A flat patch of protein surface that mixes greasy side chains with acidic ones sets a binder two tasks at once. It must cover the nonpolar parts closely enough to keep water out, and it must meet the charged and polar parts with partners that suit them. The target here is a bacterial DUF1653 domain-containing protein, and the binder is a nanobody, a single antibody domain that reaches its target mostly through its loops, the CDRs.

Target sequence: MSDLITPGKYMHYKGNVYEVLGTAKHSETEEDLVLYFPAKTPGQLWVRPLAMFLEYIELNGEKTQRFKKIQ

Starting nanobody sequence: QVQLQESGGGVVGPGGSLRLACAFSGRTSSEFNAAWFRQTPGEERDFVAAIFRIRDATSYGDFVEGRFTITRDNAKNTVNLQMNFLKPEDTADYYCAASEKGVLRRSYAYWGQGTQVTVSS

In silico complex, binder last:
Amino acid sequence: MSDLITPGKYMHYKGNVYEVLGTAKHSETEEDLVLYFPAKTPGQLWVRPLAMFLEYIELNGEKTQRFKKIQ
Amino acid sequence: QVQLQESGGGVVGPGGSLRLACAFSGRTSSEFNAAWFRQTPGEERDFVAAIFRIRDATSYGDFVEGRFTITRDNAKNTVNLQMNFLKPEDTADYYCAASEKGVLRRSYAYWGQGTQVTVSS
């Protein structure tokens, strides 16, 4: 379970590459967040709900990861 | 206080289908991130599928390979797992679990008692 998200490179289904540094808990809401940044703009850290990073979406009738680990 | 009860397990041949249901009582399923895990004797529980509070977003374990679908039925207050193209390696006890806030395994604080799925040749 903790290995559903590991540091490394992930590809968004549209082709853009991101680096994941790890996860954090939002101190006010207790929501799990992923810490990541676009590979093309290193050093600008982004966060989003971990659920939204882990989700599968449907493309052409096929379940596809929104972000898939590539390295 | 929330209680979870699984149903729908059974014996099926390879390639068959089963539909598991996890009934929530005490509170509504939409208050939770809900997930299915599975376990074979002597092994740790493997993540199968989750449906999250946020937009009912779903996630699946790699071994699912598109064969299972998790859904939330608010009218019946259940979280369901449709399992298609079952293989012998899918044989396990299947557990429903719920988390109020987190999505990591350790966040799942509420668990059902499990329902057995057996895929026999």
């Amino acid at each position: 379970m903790s290995d559903l998200i590991t540091p490394g490179k992930y590809m968004h289904y549209k082709g853009n590459v991101y680096e994941v540094l790890g996860t954090a808990k939002h101190s006010e809401t207790e929501e799990d967040l992923v810490l990541y940044f676009p590979a093309k703009t290193p050093g600008q850290l982004w966060v989003r709900p971990l659920a939204m990073f882990l989700e599968y979406i449907e493309l052409n009738g096929e379940k596809t990861q929104r972000f898939k680990k590539i390295q | 206080q929330v209680q979870l009860q699984e149903s729908g397990g059974g014996v099926v041949g390879p390639g068959g289908s089963l539909r598991l249901a996890c009934a929530f009582s005490g509170r509504t399923s939409s208050e939770f991130n809900a997930a299915w895990f599975r376990q074979t004797p002597g092994e740790e529980r493997d993540f199968v599928a989750a449906i999250f509070r946020i937009r009912d977003a779903t996630s699946y374990g790699d071994f699912v390979e598109g064969r299972f679908t998790i859904t939330r039925d608010n009218a019946k207050n259940t979280v369901n797992l449709q399992m298609n193209f079952l293989k012998p390696e899918d044989t396990a006890d299947y557990y429903c679990a719920a988390s109020e806030k987190g999505v990591l395994r350790r966040s799942y604080a509420y668990w059902g008692q499990g329902t057995q799925v057996t895929v026999s040749s």

Residues are numbered straight along each chain, not by an antibody scheme. On the target, the nonpolar share of the site comes from L4, L50, A51, M52 and L54, and the acidic share from D3, E30, E31, D32 and E55. Y56 and K63 lie at one edge. Both the structures and the binding outcomes described here are computed from models of the complex, and none has been measured.

Each candidate below changes the working design, which is the best design so far. A swap is carried forward only if the candidate is predicted to do better. Try to answer each question before reading its result.

The first candidate changes the tip of a long positive side chain in the binder's CDR3. Classify the K101->R variant as affinity-enhancing, affinity-reducing, or neutral toward the target.

Result: Neutral, by prediction, so the working design keeps K101. In the model, binder K101 packs against target E30, and R101 does the same. Lysine and arginine are both long and positively charged, so either probably suits this acidic neighbor equally well.

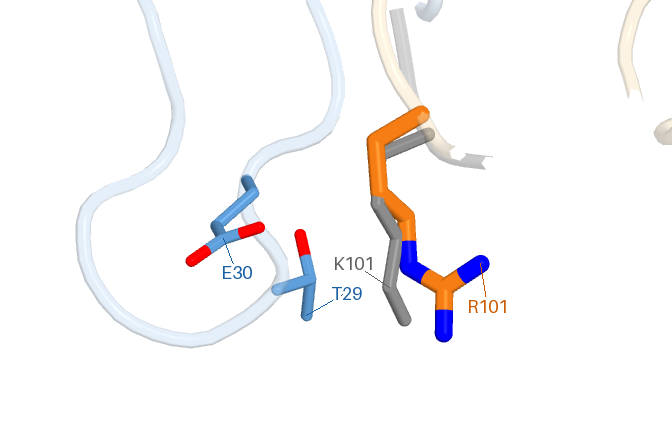
Close-up of K101->R, with the old side chain gray, the new one orange, and target residues T29 and E30 blue. Each close-up shows one of several predicted models, with close polar atoms joined by dashes; the discussion ignores those that don't recur across predictions.

Next comes F52, an aromatic residue in the binder's CDR2. With respect to the target, would you kindly say whether the F52->L variant is predicted to be an improvement on the working design?

Result: No, a step backward, and a large one in the predictions; F52 stays. Binder F52 packs against target A51. With leucine there, the model no longer settles on a binding pose it can trust, so no new contacts can be read. Leucine is nonpolar too, but it is smaller and lacks the aromatic ring, which suggests that greasiness alone is not enough at this position.

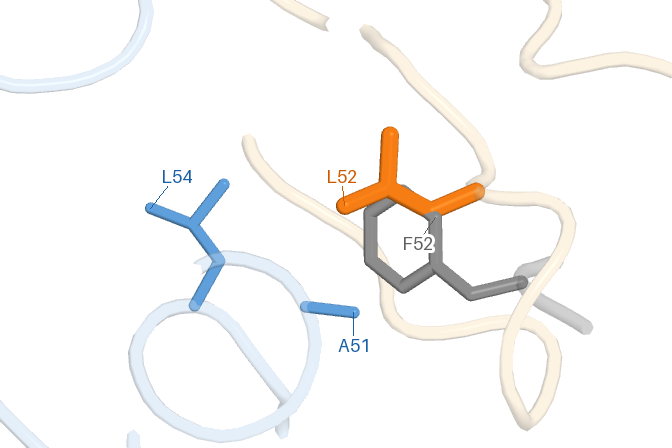
Close-up of F52->L, with the old side chain gray, the new one orange, and target residues A51 and L54 blue.

R55 also sits in CDR2, and this candidate trades its charge for a neutral polar group. Is the R55->Q variant going to bind the target worse?

Result: No, about equally, as far as the predictions show, and R55 is retained. Binder R55 packs on target M52 and forms a salt bridge with target E55, but it also lies close to target R66, which carries the same charge. Q55 gives up the salt bridge and only grazes M52. Losing a favorable charge pair and an unfavorable one together may roughly cancel out.

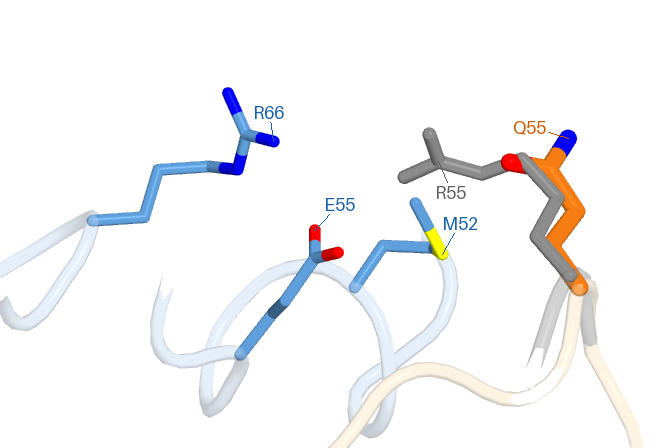
Close-up of R55->Q, with the old side chain gray, the new one orange, and target residues M52, E55 and R66 blue.

In CDR3, the next candidate replaces a charged side chain with a nonpolar one. In terms of binding, is the R105->L variant an improvement or a regression over the working design?

Result: An improvement, by prediction, and L105 joins the working design. Binder R105 makes only slight contact with target M1, whereas L105 packs on both M1 and L4. A nonpolar side chain is a natural match for these two nonpolar neighbors, which is the likely reason for the gain. Elsewhere, binder E44 gains a hydrogen bond to the backbone of target M1, while binder V103 loses its packing on target D32.

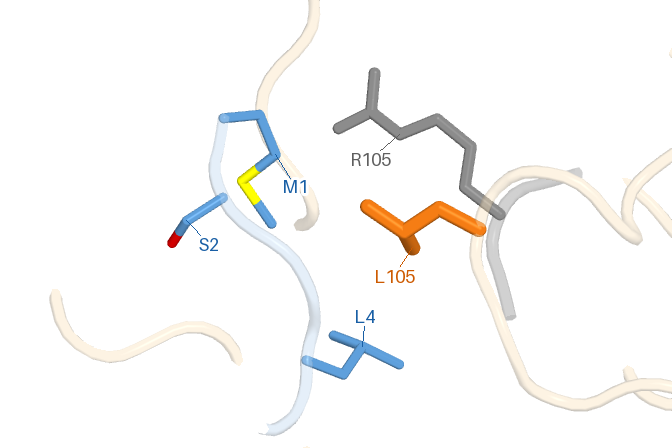
Close-up of R105->L, with the old side chain gray, the new one orange, and target residues M1, S2 and L4 blue.

One position back in CDR3, a leucine becomes a larger aromatic residue. Characterise the binding outcome of L104->F.

Result: Impaired binding, according to the model, so L104 stays. Binder L104 packs on target D32 and L50, and its backbone hydrogen-bonds to D32. F104 touches more of the target, packing on L4, T23, D32 and L50, but that backbone bond is gone. Binder V103 regains its packing on D32, while L105 no longer packs on L4. The bulkier ring may be displacing L105 from a nonpolar partner, so a longer list of contacts does not guarantee a better design.

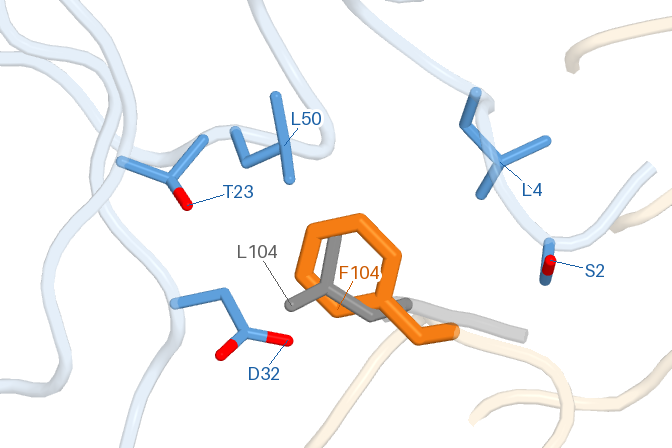
Close-up of L104->F, with the old side chain gray, the new one orange, and target residues S2, L4, T23, D32 and L50 blue.

Now three swaps arrive together: T58->R and S59->L in CDR2, and G102->S in CDR3. If it isn't too much trouble, is this trio likely to hurt the interaction with the target?

Result: No, it should actually help, by prediction, and all three swaps enter the working design. At position 58 the binder's backbone bond with the backbone of target Y56 is unchanged. Binder S59 packs on target L54 and hydrogen-bonds to its backbone; L59 gives up that bond but packs on L4, L54 and Y56. Binder G102 hardly meets target D32, while S102 hydrogen-bonds to it, and V103 again packs on D32. There are losses too: E44's bond to the backbone of M1, F47's packing on L4, and the bond from Y60's backbone to Y56. Wider nonpolar cover from L59 and a polar partner for D32 are both plausible contributors, but the swaps came together, so the gain cannot be assigned to any one of them.

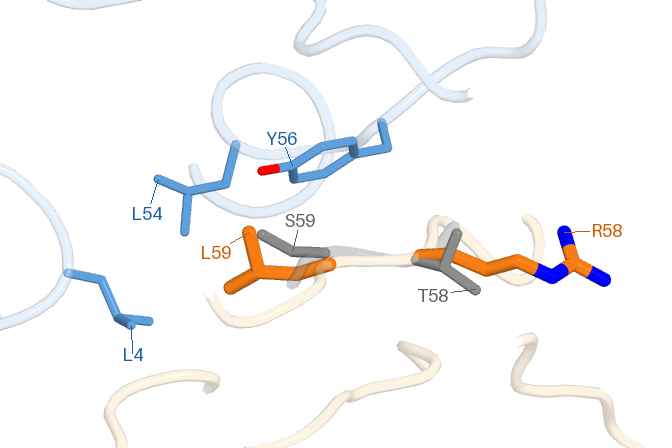
Close-up of S59->L and T58->R, with the old side chains gray, the new ones orange, and target residues L4, L54 and Y56 blue.

Back in CDR3, one nonpolar side chain replaces another, this time longer and unbranched. Classify the L105->M variant as affinity-enhancing, affinity-reducing, or neutral toward the target.

Result: Affinity-reducing, in the predictions, so L105 remains. Binder L105 packs on target D3 and L4, while M105 keeps only L4. Both side chains are nonpolar, so polarity does not separate them. The difference in shape, with the lost contact at D3, is the likelier cause.

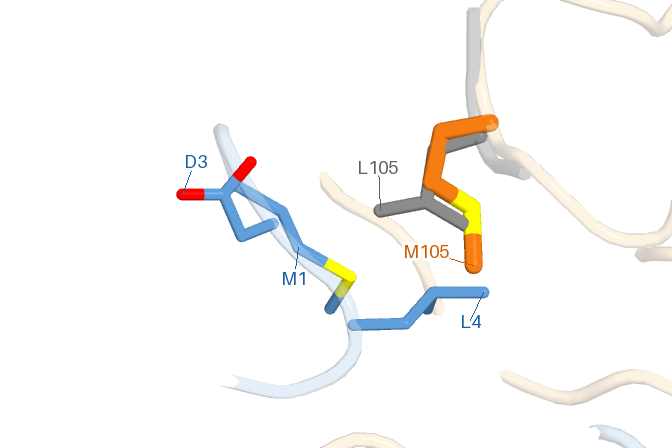
Close-up of L105->M, with the old side chain gray, the new one orange, and target residues M1, D3 and L4 blue.

The next candidate exchanges a greasy CDR2 side chain for a smaller one bearing a hydroxyl. With respect to the target, would you kindly say whether the I54->T variant is predicted to be an improvement on the working design?

Result: No, a step backward, and I54 is kept. Binder I54 packs on target E31, P49 and M52, and T54 holds on to M52 alone. Binder A57 picks up packing on target A51, but L105 loses its contact with D3. Threonine is smaller and more polar than isoleucine, so it probably covers the nonpolar surface around P49 and M52 less well.

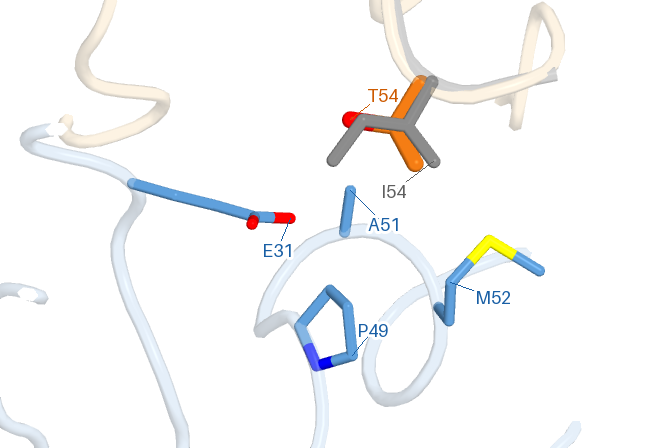
Close-up of I54->T, with the old side chain gray, the new one orange, and target residues E31, P49, A51 and M52 blue.

Position 105 now receives an aromatic ring. Is the L105->F variant going to bind the target worse?

Result: Yes, worse, by prediction, and the working design holds on to L105. Binder L105 packs on target D3 and L4; F105 stays on L4 but loses D3. Nearby, binder L59 also loses its packing on L4. Phenylalanine is nonpolar but bulkier, and it may be crowding L59 away from a target residue that the two side chains otherwise share.

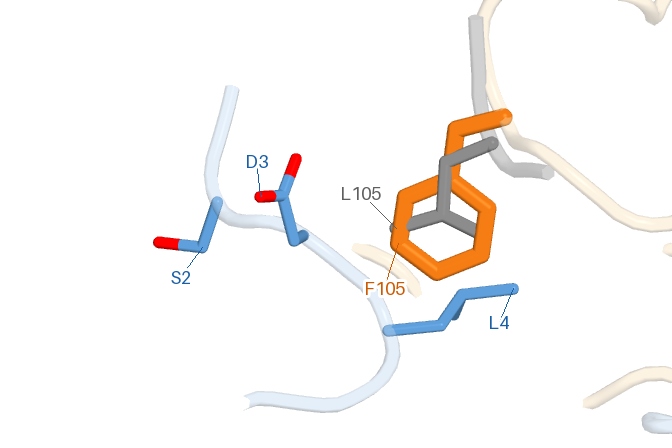
Close-up of L105->F, with the old side chain gray, the new one orange, and target residues S2, D3 and L4 blue.

R55 comes up again, this time losing most of its length as well as its charge. In terms of binding, is the R55->S variant an improvement or a regression over the working design?

Result: A regression, and a large one in the predictions, so R55 stays. In the present model, binder R55 packs on target M52, and S55 scarcely reaches it. Binder A57 gains packing on A51, while L105 loses D3. The contacts do not fully account for so large a drop, since Q55 also made little of M52 and came out level in an earlier background. Serine is much shorter than either arginine or glutamine, so side-chain length may matter here, but that is a tentative reading.

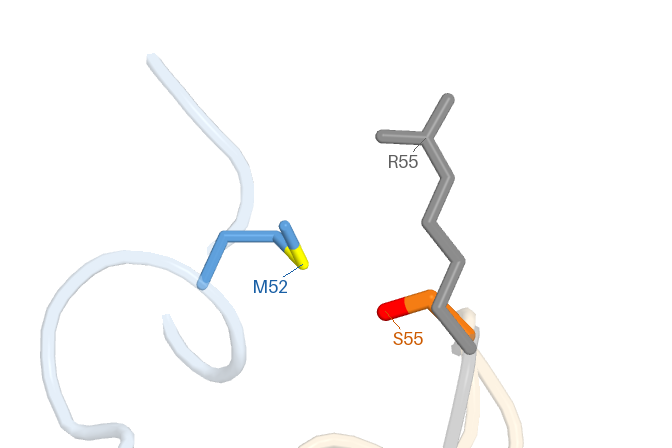
Close-up of R55->S, with the old side chain gray, the new one orange, and target residue M52 blue.

A swap seen earlier returns, now with R58, L59 and S102 already in the binder. Characterise the binding outcome of L104->F in this new setting.

Result: Improved binding, by prediction, and F104 joins the working design. Here binder L104 has only light contact with target L4, D32 and L50, whereas F104 packs on D3, T23, D32 and L50. Binder A57 gains packing on A51, and K101 loses a salt bridge with E30. A large aromatic side chain can cover more surface than a leucine that is hardly engaged, which probably helps. The same swap looked harmful before the trio arrived, so its value seems to depend on its surroundings, though which of the three changes matters is not known.

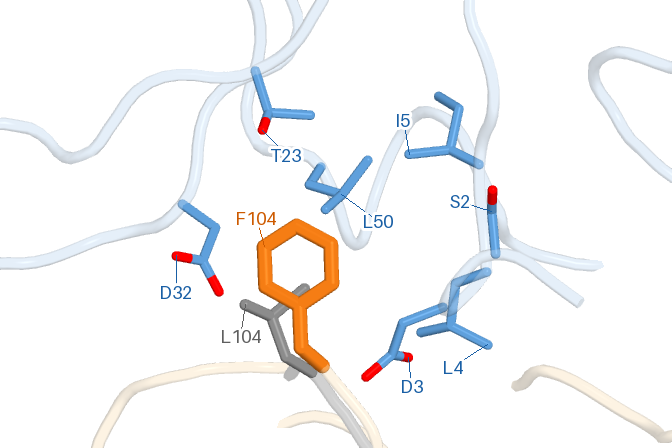
Close-up of L104->F, with the old side chain gray, the new one orange, and target residues S2, D3, L4, I5, T23, D32 and L50 blue.

V103, between S102 and F104 in CDR3, now gives way to a side chain of similar size that carries a hydroxyl. If it isn't too much trouble, is V103->T likely to hurt the interaction with the target?

Result: Yes, it likely hurts it, and the predicted loss is large; V103 stays. Binder V103 packs on target D32 and L50, and its backbone hydrogen-bonds to D32. With T103 the model finds no pose it can stand behind, so the replacement's contacts are unknown. Because the two side chains are close in size, the added polarity beside nonpolar L50 is the likelier problem.

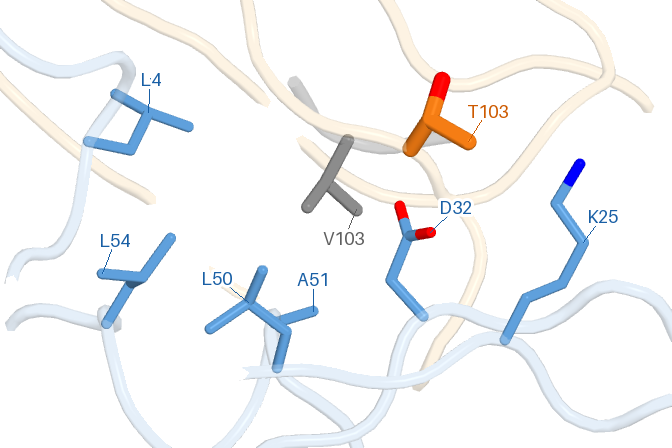
Close-up of V103->T, with the variant laid onto the earlier design's pose, the old side chain gray, the new one orange, and target residues L4, K25, D32, L50, A51 and L54 blue.

The following candidate puts the starting design's arginine back at position 105, with everything else in the working design unchanged. Classify the L105->R variant as affinity-enhancing, affinity-reducing, or neutral toward the target.

Result: Affinity-reducing, by prediction, so L105 remains. Binder L105 packs on target D3 and L4, and its backbone hydrogen-bonds to D3. R105 still packs on L4 but loses both links to D3. V103 and F104 gain packing on L4, while L59 loses it. A charged side chain is a poor match for nonpolar L4, and the extra contacts from its neighbors do not appear to make up for that.

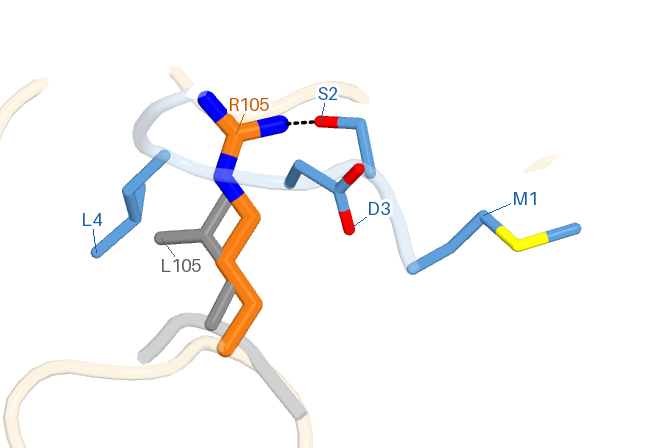
Close-up of L105->R, with the old side chain gray, the new one orange, and target residues M1, S2, D3 and L4 blue.

Three CDR3 swaps now come as a set: S102->G, L105->R and Y108->F. With respect to the target, would you kindly say whether this variant is predicted to be an improvement on the working design?

Result: No, a step backward, and a large one in the model; none of the three is adopted. Binder S102 hydrogen-bonds to target D32, and G102 hardly touches it. R105 drops L105's contacts with D3 and L4 and packs on M1 instead. Y108 has no steady target contact, while F108 packs on M1, as F37 and F47 now do. F104 gains L4 but loses D3, L59 loses L4, and the salt bridge between binder R106 and target D3 disappears. L105->R is predicted to do harm on its own, though less than this. The rest may come from losing the serine's polar contact, but the set does not separate G102 from F108.

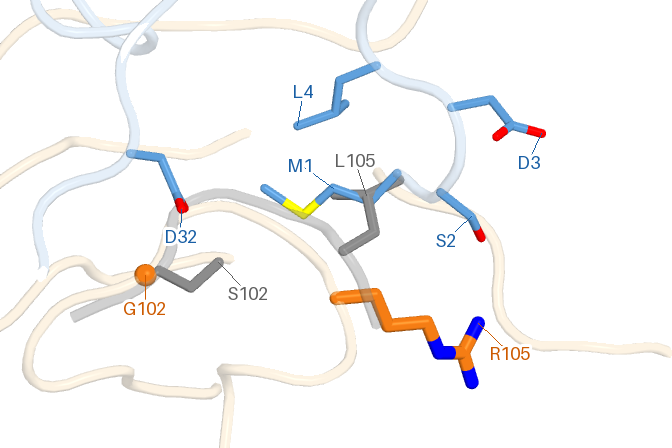
Close-up of L105->R and S102->G, with the old side chains gray, the new ones orange, and target residues M1, S2, D3, L4 and D32 blue.

V103 is tested again, now against a side chain ending in an amide. Is the V103->N variant going to bind the target worse?

Result: Yes, worse, and by a wide margin in the predictions, so V103 stays. The contacts at stake are the same: packing on target D32 and L50, and the backbone hydrogen bond to D32. With N103, as with T103, the model offers no dependable pose. Both replacements are more polar than valine, which fits the idea that this position needs a nonpolar side chain.

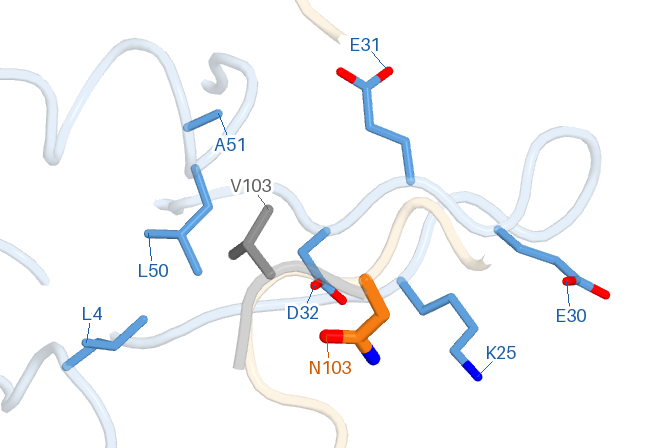
Close-up of V103->N, with the variant laid onto the earlier design's pose, the old side chain gray, the new one orange, and target residues L4, K25, E30, E31, D32, L50 and A51 blue.

Another set of three spans two loops: R58->Y and L59->Y in CDR2, with F104->K in CDR3. In terms of binding, is this variant an improvement or a regression over the working design?

Result: A regression, by prediction, and the working design is unchanged. Y58 keeps the backbone bond with target Y56 and adds packing on it, and Y59 packs on L4, L54 and Y56 just as L59 does. Binder F104 packs on target D3, T23, D32 and L50, whereas K104 packs only on T23, with a hydrogen bond to it. F37, F47 and F52 gain contacts with M1, L4 and L54 respectively. Against that, A57 loses A51, V103 loses its packing on D32, and L105 loses its backbone bond to D3. Replacing an aromatic ring with a charged chain probably costs nonpolar cover over L50, but the combination does not prove which swap is to blame.

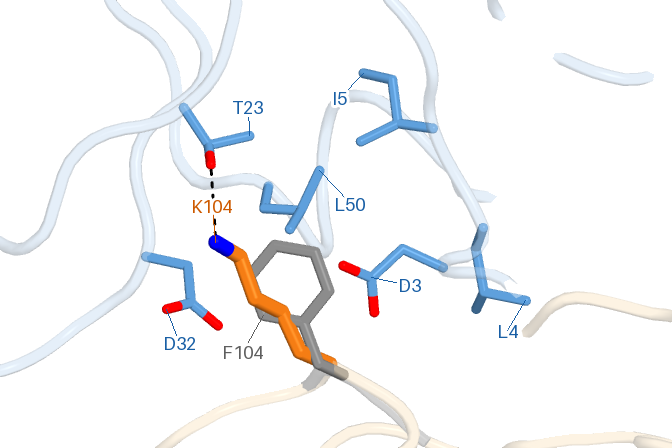
Close-up of F104->K, with the old side chain gray, the new one orange, and target residues D3, L4, I5, T23, D32 and L50 blue.

At position 54 in CDR2, isoleucine now makes way for a much larger aromatic residue. Characterise the binding outcome of I54->W.

Result: Unchanged binding, as predicted, and I54 is retained. Binder I54 packs on target P49 and M52; W54 keeps both and adds A51. K101 regains its salt bridge with E30, while R55 loses its packing on M52. Both side chains are largely nonpolar, which probably explains why tryptophan is tolerated where threonine was not. Its extra size brings no predicted gain.

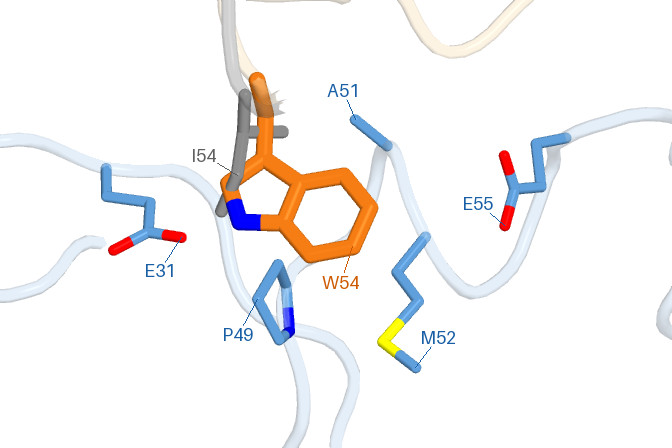
Close-up of I54->W, with the old side chain gray, the new one orange, and target residues E31, P49, A51, M52 and E55 blue.

One swap from the recent CDR2 and CDR3 set is now tried alone. If it isn't too much trouble, is R58->Y likely to hurt the interaction with the target?

Result: Yes, it likely hurts it, so the working design keeps R58. The backbone bond between binder position 58 and target Y56 survives, and Y58 even adds packing on Y56, but A57 loses its contact with A51. The contacts offer no clear reason for the predicted drop. The result does suggest that Y58 could have contributed to the earlier set's poor showing.

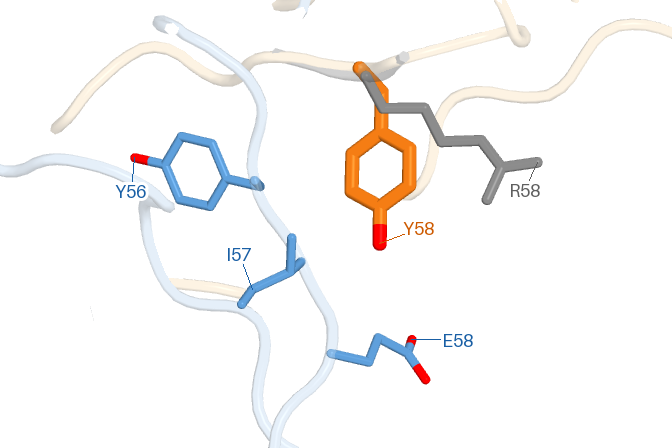
Close-up of R58->Y, with the old side chain gray, the new one orange, and target residues Y56, I57 and E58 blue.

This candidate repeats the opening swap in a binder that has since changed at five positions. Classify the K101->R variant as affinity-enhancing, affinity-reducing, or neutral toward the target.

Result: Neutral, by prediction, and K101 stays. As before, both side chains pack on target E30. The shared positive charge and similar length remain the simplest explanation, and the changes made elsewhere do not seem to alter it.

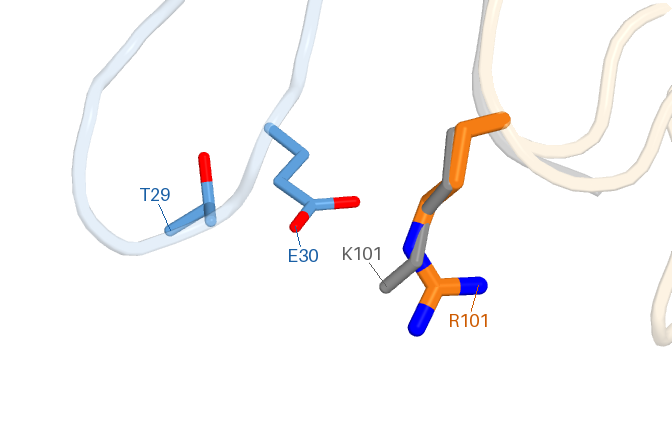
Close-up of K101->R, with the old side chain gray, the new one orange, and target residues T29 and E30 blue.

The best design overall is therefore the starting nanobody with T58->R, S59->L, G102->S, L104->F and R105->L. It is predicted to bind far better than the start, and its modeled interface is a confident one.

Final nanobody sequence: QVQLQESGGGVVGPGGSLRLACAFSGRTSSEFNAAWFRQTPGEERDFVAAIFRIRDARLYGDFVEGRFTITRDNAKNTVNLQMNFLKPEDTADYYCAASEKSVFLRSYAYWGQGTQVTVSS

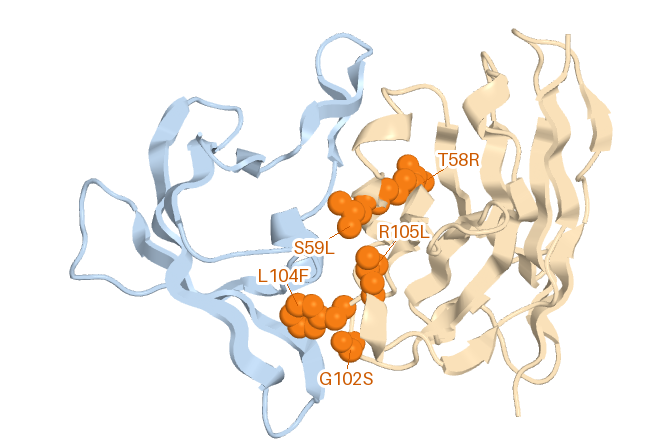
The whole final complex, with the target pale blue, the binder pale orange, and the side chains that differ from the start shown as orange spheres.

What does this target want from a binder? The predictions favor a nonpolar core supplied by two loops. In CDR2, position 52 calls for phenylalanine against target A51, since even leucine is predicted to fail there. Position 54 wants a greasy side chain over P49 and M52: isoleucine and tryptophan come out level, and threonine falls behind. In CDR3, valine at 103 sits against L50 and D32, and both polar replacements are predicted to be very costly. Leucine at 105 is favored beside L4 and D3 over arginine, methionine and phenylalanine, so both nonpolar character and shape seem to count.

Other preferences depend more on context. Phenylalanine at 104 is favored once R58, L59 and S102 are present, but not before. Leucine at 59 and serine at 102 arrived in a successful group, so their separate worth is unproven, though broad packing on L4, L54 and Y56 and a polar partner for D32 both make chemical sense. Arginine at 58 is favored over tyrosine, for reasons the contacts leave unclear.

Around the acidic rim, position 101 accepts either lysine or arginine near E30. Position 55 tolerated glutamine in the starting design, but serine is predicted to do serious harm in a later one, so a longer side chain is the safer choice. Binder R106 pairs with target D3 and T69 hydrogen-bonds to K63, but neither was tested by a swap of its own.

The things to avoid, then, are polar side chains at 54 and 103, a charge at 105, and a short side chain at 55. It is also unwise to judge a swap by its number of contacts, because several candidates gain contacts and are still predicted to bind worse.